The target is an LRAT domain-containing protein from the Alteromonadaceae, and the sequence used here may be a single domain of it.

Target sequence: MKYAAAVDGHSANVEHYPGESAVRVEPLDGAIVCCGIYGVFEHTGIWVDNHIVELHGSGLVKAVSPQRFLAQRSGEQIYVLCDKNLQPLIADQTHSRAIARIFNYIEYDPWQNNCHRFTFQCVTGYSNRVSSFYDFNLALSRFFACRLFWQPAQITA

Its site is made mostly of loops. One stretch runs from I37 to E42 and includes Y38, V40 and F41, while others supply S11, Y17, P110, W111, S131 and S132. A helix adds the aromatic residues F133 and Y134.

The binder is a 64-residue minibinder with three helices.

Starting sequence: MTKQEAYNEFSDVQIEIANSPVVTHSLHKKLSDAMAKLIAFGMDPMEVFEELRKDPDFRRAVKQ

In silico complex, binder last:
């Protein structure tokens, strides 16, 4: 059950799932973000310079505006993954990994939710199978060794 | 477990999610487990949900 030697103790839980808190947090470069799909699924990506680097369903890695990230999806809200102090969780190389992958093509696998695996790899450098938002949160809580808080994003125009 | 049983389990989880004010930790886990079962039968959970939304029985259950 333990995730790597660097994770101390038990799997951390998600304290705030998307929609459970109203406290807005401004994203920073390398922050992990999500939005809703159909009201029941989540799509994840990496915040970089007021854009979101994401694996699109076509297999193309794109940097899109927040408006485009939300387009044709059910949510009107972007959420930012934070720690208990409501500070964005940012790993050192997330920003550089995300930028390096823009315009790369990753064959979409409809049997797995490839956006989560892409996002996880940007954050951690590991290519672990991540097939659901549940698996994504479990893996990241272990990686950061803390409880997770999904806070609505404060996007400053 | 049969393909129909996997579909029904996924439908039940989706009804529970639709009738909850937020998707809790327990519901996220149930959904993950149900999705894995659909995937094992070669079904795409997003496509199954799109069909489920059109099902009169599902629509009736989520209005409660």
């Amino acid at each position: 059950m333990k995730y790597a030697a660097a994770v101390d103790g038990h799997s951390a839980n998600v304290e705030h799932y998307p929609g459970e808190s109203a406290v807005r947090v401004e994203p920073l470069d390398g922050a992990i973000v999500c939005c809703g799909i159909y009201g029941v699924f989540e799509h994840t990506g990496i915040w970089v310079d007021n854009h979101i680097v994401e694996l699109h369903g076509s297999g193309l890695v794109k940097a899109v505006s927040p408006q485009r990230f939300l387009a044709q999806r059910s949510g009107e809200q972007i959420y930012v993954l934070c720690d208990k102090n409501l500070q964005p969780l940012i790993a050192d190389q997330t920003h550089s990994r995300a930028i390096a992958r823009i315009f790369n093509y990753i064959e979409y696998d409809p049997w797995q939710n490839n956006c989560h695996r892409f996002t996880f790899q940007c954050v951690t450098g590991y290519s672990n199978r991540v097939s659901s938002f549940y698996d994504f949160n479990l893996a990241l809580s272990r990686f950061f060794a803390c409880r997770l808080f999904w806070q609505p994003a404060q996007i400053t125009a | 477990m049969t393909k129909q049983e996997a579909y029904n389990e996924f439908s039940d989880v989706q009804i529970e999610i639709a009738n909850s004010p937020v998707v809790t930790h327990s519901l996220h886990k149930k959904l993950s487990d149900a999705m894995a079962k659909l995937i094992a039968f070669g079904m795409d959970p997003m496509e199954v949900f799109e069909e489920l939304r059109k099902d009169p029985d599902f629509r009736r259950a989520v209005k409660q």

All structures and binding effects described here are predicted by computer, and none has been measured in a laboratory. Each mutant carries one swap and is compared with the baseline, meaning the best design so far.

## G42M

With G42M, the binder is predicted to hold the target less firmly. Binder G42 sits in a loop and has no steady target contact, yet the methionine mutant cannot be placed reliably on the target. Contacts do not explain this, though the loop may need a backbone shape that glycine adopts easily. Glycine stays.

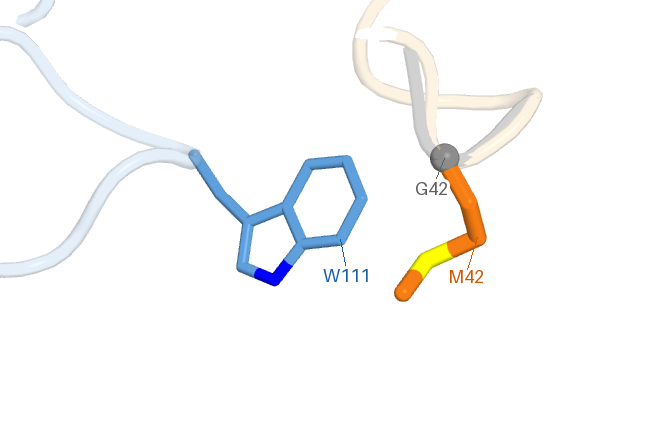
G42M laid onto the baseline pose near target W111, with the old residue in gray, the new one in orange and the target's residues in blue. Only one of the repeated predictions is pictured each time, with dashes for its possible hydrogen bonds; the text counts only contacts that most of the models share.

## Q14H

In the Q14H mutant, predicted recognition of the target is poorer than in the baseline. Q14, on binder helix 1, rests against target V40, whereas histidine leaves the binding geometry uncertain. A rigid ring may fit here less easily than a flexible chain, and the swap is dropped.

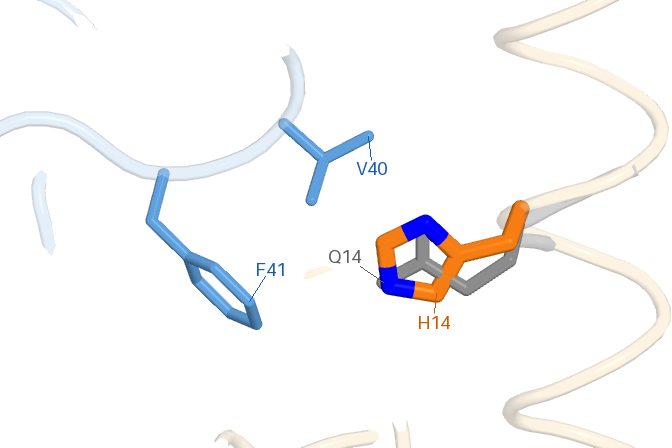
Q14H laid onto the baseline pose, beside target V40 and F41.

## F49I

The F49I swap seems to hurt predicted binding. F49, on binder helix 3, touches target Y38, V40 and F41, and with isoleucine no dependable arrangement of the complex emerges. A smaller, branched side chain probably cannot cover this hydrophobic patch as a ring does. F49 stays.

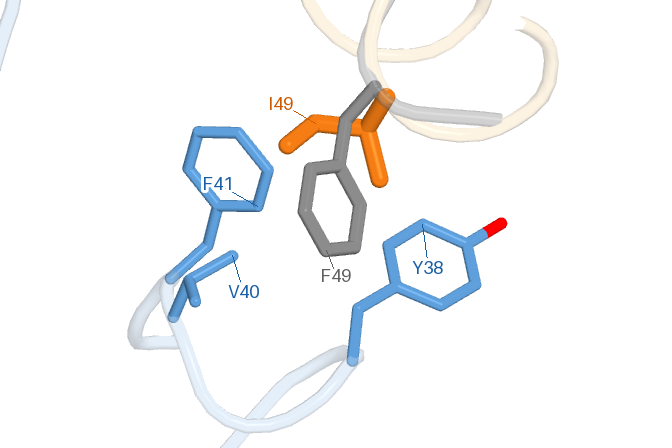
F49I superimposed on the baseline pose, with target Y38, V40 and F41.

## Q14E

With Q14E, the binder is expected to hold the target about as firmly as before. Glutamate lies against target V40 just as glutamine does. The two have nearly the same shape, so this result and the histidine one suggest that shape matters more here than charge. The baseline keeps Q14.

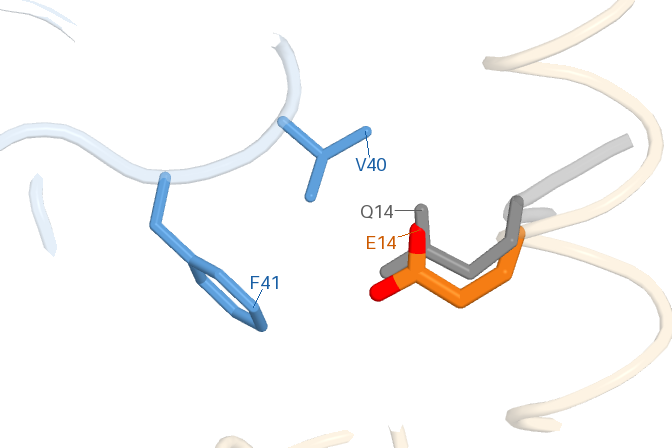
Q14E beside target V40 and F41.

## L31Q

In the L31Q mutant, computed recognition of the target is greatly improved over the baseline. L31, on binder helix 2, only grazes target V40. Glutamine forms a hydrogen bond to the V40 backbone and also leans on target F41. Elsewhere, binder T24 gains contact with target Y17, while binder M35 loses contact with target F41.

The hydrogen bond is a likely source of the gain. Even a hydrophobic residue such as valine has polar backbone groups, which an amide can pair with and a leucine side chain cannot. This mutant becomes the baseline.

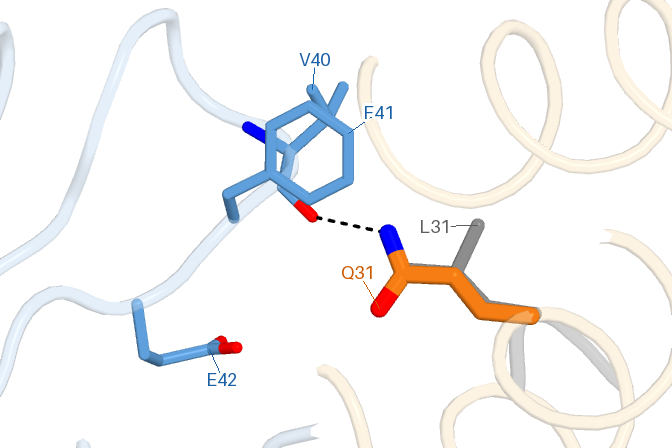
L31Q with target V40, F41 and E42.

## F10M

The F10M swap seems to hurt badly in the prediction. F10, on binder helix 1, sits against target F41, and the methionine mutant has no trustworthy placement on the target. Methionine is hydrophobic but flexible, so the contact may depend on one flat ring meeting another. F10 is retained.

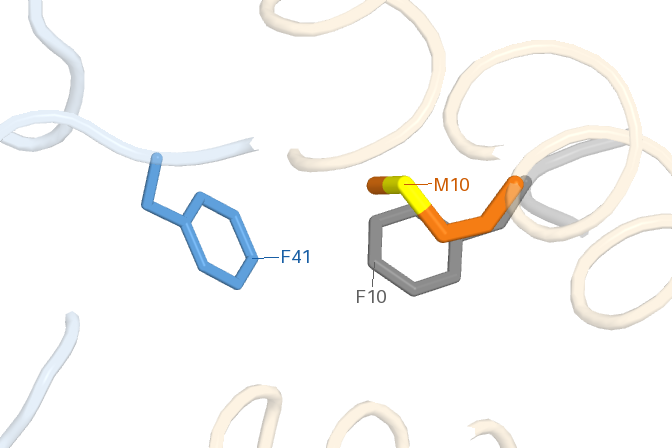
F10M laid onto the baseline pose, next to target F41.

## F49Y

With F49Y, the modelled binder holds the target about as firmly as the baseline does. Tyrosine keeps the contacts that phenylalanine makes with target Y38, V40 and F41. The ring is preserved, and its added hydroxyl appears to be tolerated without offering a benefit. The baseline is unchanged.

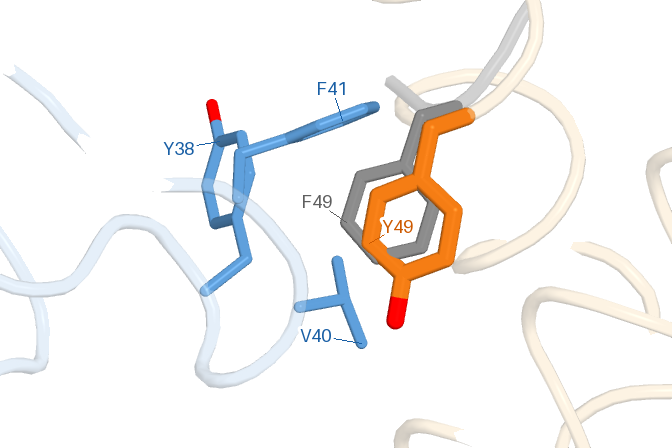
F49Y with target Y38, V40 and F41.

## H25L

In the H25L mutant, predicted recognition is far poorer than in the baseline. H25, on binder helix 2, touches target G9, H10, S11, Y17 and Y134. It also forms a hydrogen bond to Y17, and its backbone forms another with the backbone of G9.

Leucine still touches target S11, Y17 and Y134, but both hydrogen bonds disappear, as does the contact between binder T24 and target Y17. Hydrophobic contact alone seems a poor substitute for this network, so H25 stays.

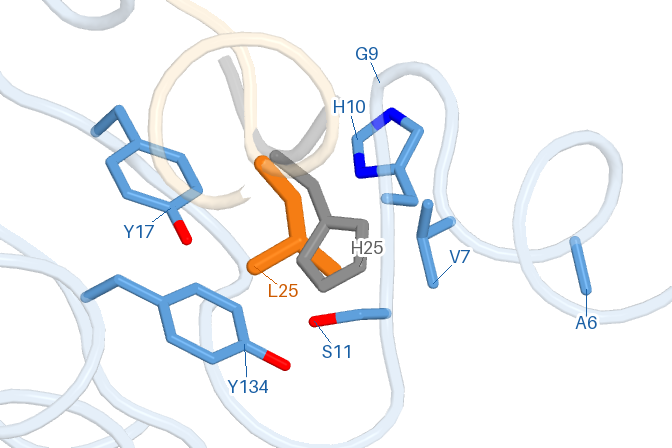
H25L among target residues including G9, H10, S11, Y17 and Y134.

## H25Q

The H25Q swap seems to weaken computed binding. Like leucine, glutamine keeps contact with target S11, Y17 and Y134 but makes neither hydrogen bond, and binder T24 again parts from target Y17. Polarity may soften the loss, but histidine's particular geometry appears to matter. The swap is set aside.

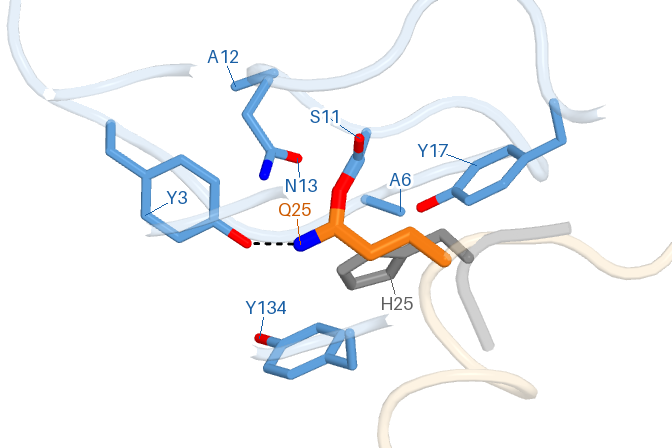
H25Q among target residues including S11, Y17 and Y134.

## H28V

With H28V, the binder is predicted to hold the target much less firmly. H28, on binder helix 2, nestles against three target aromatics, Y17, F133 and Y134. The valine mutant cannot be positioned with confidence, plausibly because a short, branched side chain fails to span those rings. H28 stays.

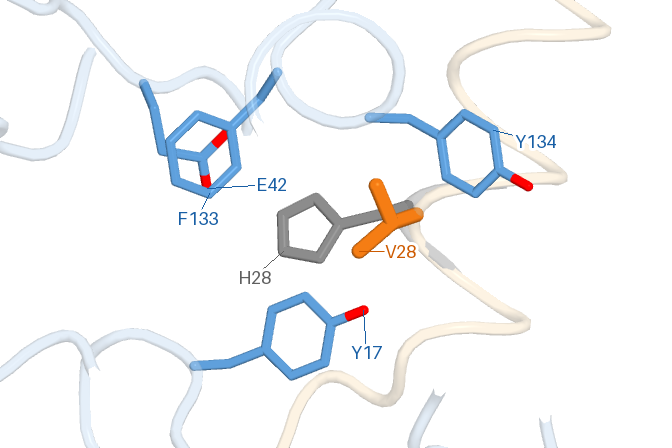
H28V laid onto the baseline pose, with target Y17, E42, F133 and Y134.

## F49L

In the F49L mutant, modelled recognition falls below that of the baseline. Leucine still reaches target Y38, V40 and F41. Binder M35 regains contact with target F41, while binder Q14 loses target V40. Since isoleucine also fares worse and tyrosine holds level, a broad aromatic face probably fits this patch better than an aliphatic chain. F49 is kept.

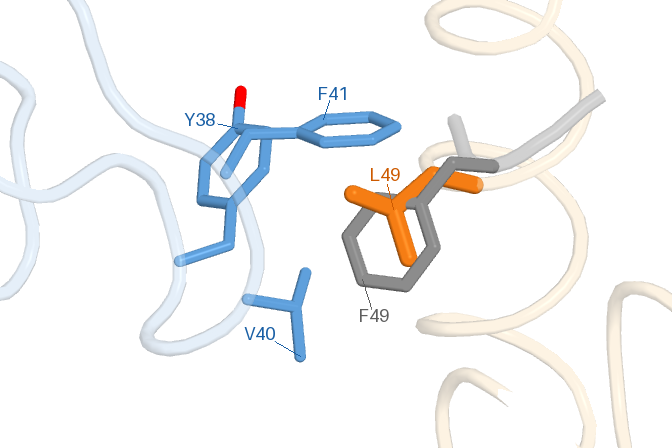
F49L with target Y38, V40 and F41.

## M46V

The M46V swap seems to make little difference to predicted binding. M46, on binder helix 3, touches target Y38 and F41, whereas valine touches target P110. Binder R53 also loses its contact with target Y38. The new contact may offset those lost, or the position may contribute little. The baseline keeps M46.

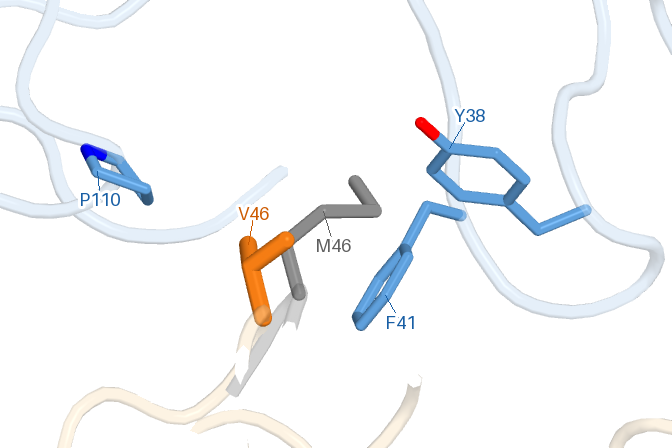
M46V with target Y38, F41 and P110.

## E50L

With E50L, the binder is predicted to hold the target more firmly. In the baseline, E50 on binder helix 3 lies against target Y38, and leucine does the same. With the partner unchanged, the gain may come from chemistry, since leucine can cover an aromatic ring without the cost of pulling a charged group away from water. E50L joins L31Q in the baseline.

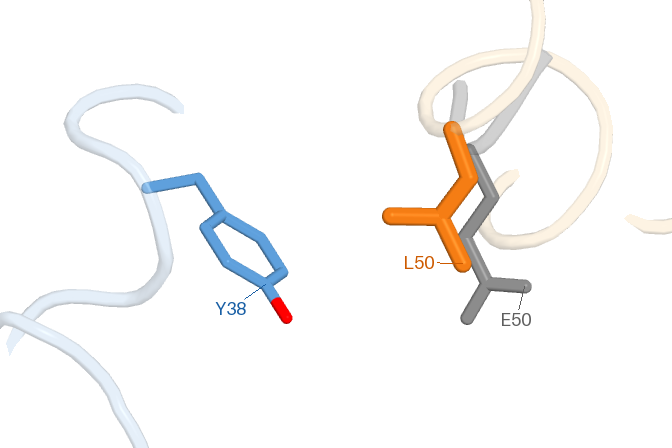
E50L beside target Y38.

## L50V

In the L50V mutant, computed recognition is poorer than in the new baseline. Valine still touches target Y38, and binder H25 picks up a contact with target A6. Being nonpolar is apparently not enough, and leucine's longer reach may let it cover the tyrosine more fully. L50 stays.

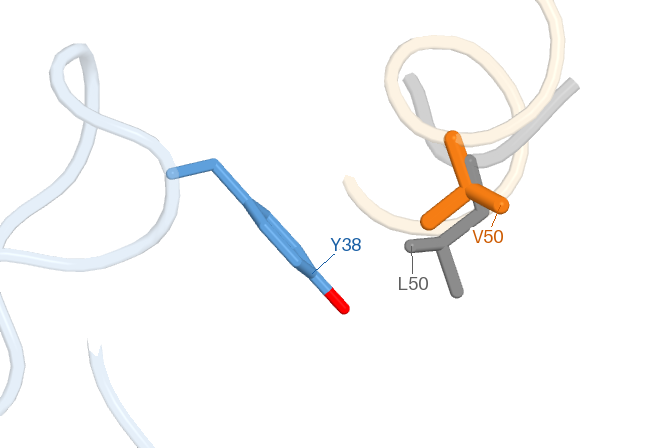
L50V beside target Y38.

## F10V

The F10V swap seems to do great harm to predicted binding. Where phenylalanine meets target F41, valine leaves the complex without a reliable arrangement. Two different nonpolar replacements have now fared badly, which suggests that the size and shape of the ring matter. The baseline keeps F10.

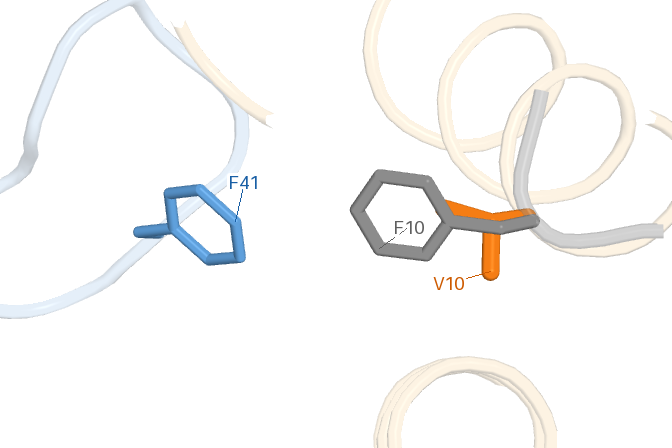
F10V superimposed on the baseline pose, next to target F41.

## P45W

With P45W, the binder is expected to hold the target less firmly. P45, on binder helix 3, only brushes target F41 and P110. Tryptophan makes fuller contact with F41, but binder F10 loses that same partner. Binder T24 and D44 also separate from target Y17 and P110, respectively. The bulky ring seems to gain its contact at the expense of the wider interface, and proline stays.

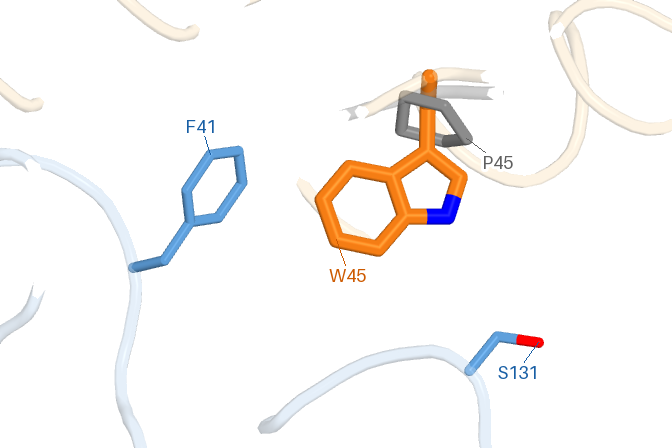
P45W with target F41 and S131, the baseline binder laid onto the mutant's pose.

## H28E

In the H28E mutant, predicted recognition is far poorer than in the baseline. Histidine's contacts with target Y17, F133 and Y134 give way to a complex with no dependable geometry. Glutamate, like valine, lacks a ring to set against these aromatics, and its charge may be an added burden. H28 is retained.

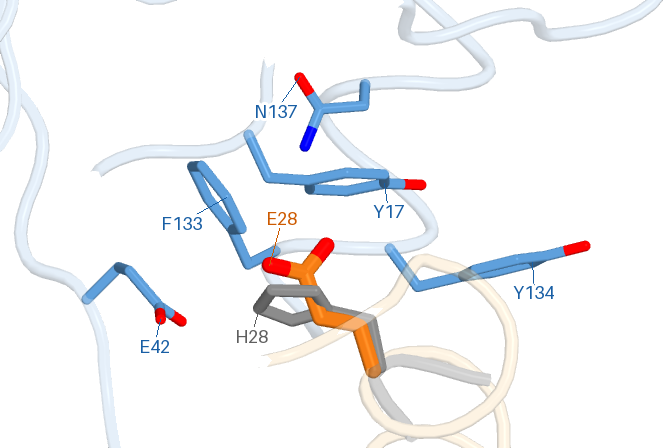
H28E laid onto the baseline pose, with target Y17, E42, F133, Y134 and N137.

## I39F

The I39F swap seems to help predicted binding. I39, on binder helix 2, touches only target W111. Phenylalanine keeps that contact and extends to target P110 and S131. Aromatic rings often sit well against proline and tryptophan, and this one probably covers surface that isoleucine leaves bare. The swap is carried forward.

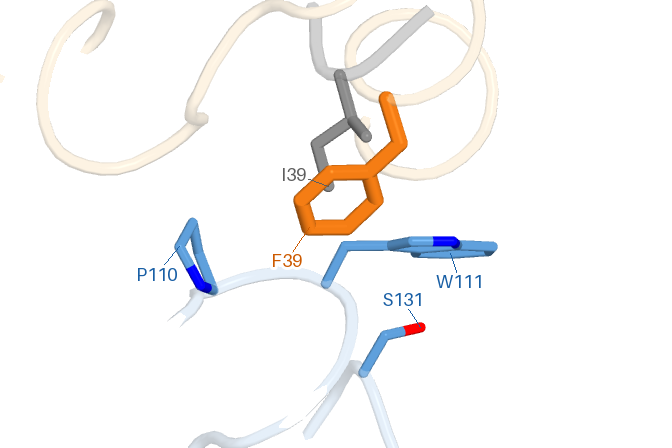
I39F with target P110, W111 and S131.

## The resulting design

The best design of the series is L31Q/I39F/E50L. It is predicted to bind far better than the starting design, and its interface is modelled with confidence.

Final sequence: MTKQEAYNEFSDVQIEIANSPVVTHSLHKKQSDAMAKLFAFGMDPMEVFLELRKDPDFRRAVKQ

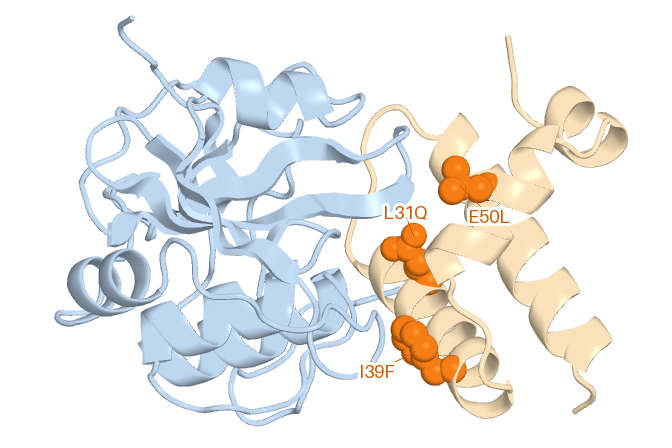
The whole final complex, with the target in pale blue, the binder in pale orange and the L31Q/I39F/E50L side chains as orange spheres.

## What this target wants from a binder

The predictions favor a binder that meets this aromatic-rich site with rings of its own. That means phenylalanine at binder position 10 against target F41, phenylalanine or tyrosine at 49 across target Y38, V40 and F41, and phenylalanine at 39 beside target P110 and W111. At binder position 50, leucine suits target Y38 better than charged glutamate or shorter valine.

They also favor well-placed polar side chains along binder helix 2. These are glutamine at 31, which bonds to the backbone of target V40, and histidines at 25 and 28, which sit against target Y17 and Y134. Binder S32 forms a hydrogen bond to target S132 in both the starting and final designs, though no mutant tests its value.

Binder positions 14 and 46 allow some freedom, accepting glutamate and valine, respectively, with little predicted effect. The predictions argue against removing the rings at binder positions 10, 25, 28 and 49, and against histidine at 14, methionine in place of the loop glycine at 42, or a bulky tryptophan at 45.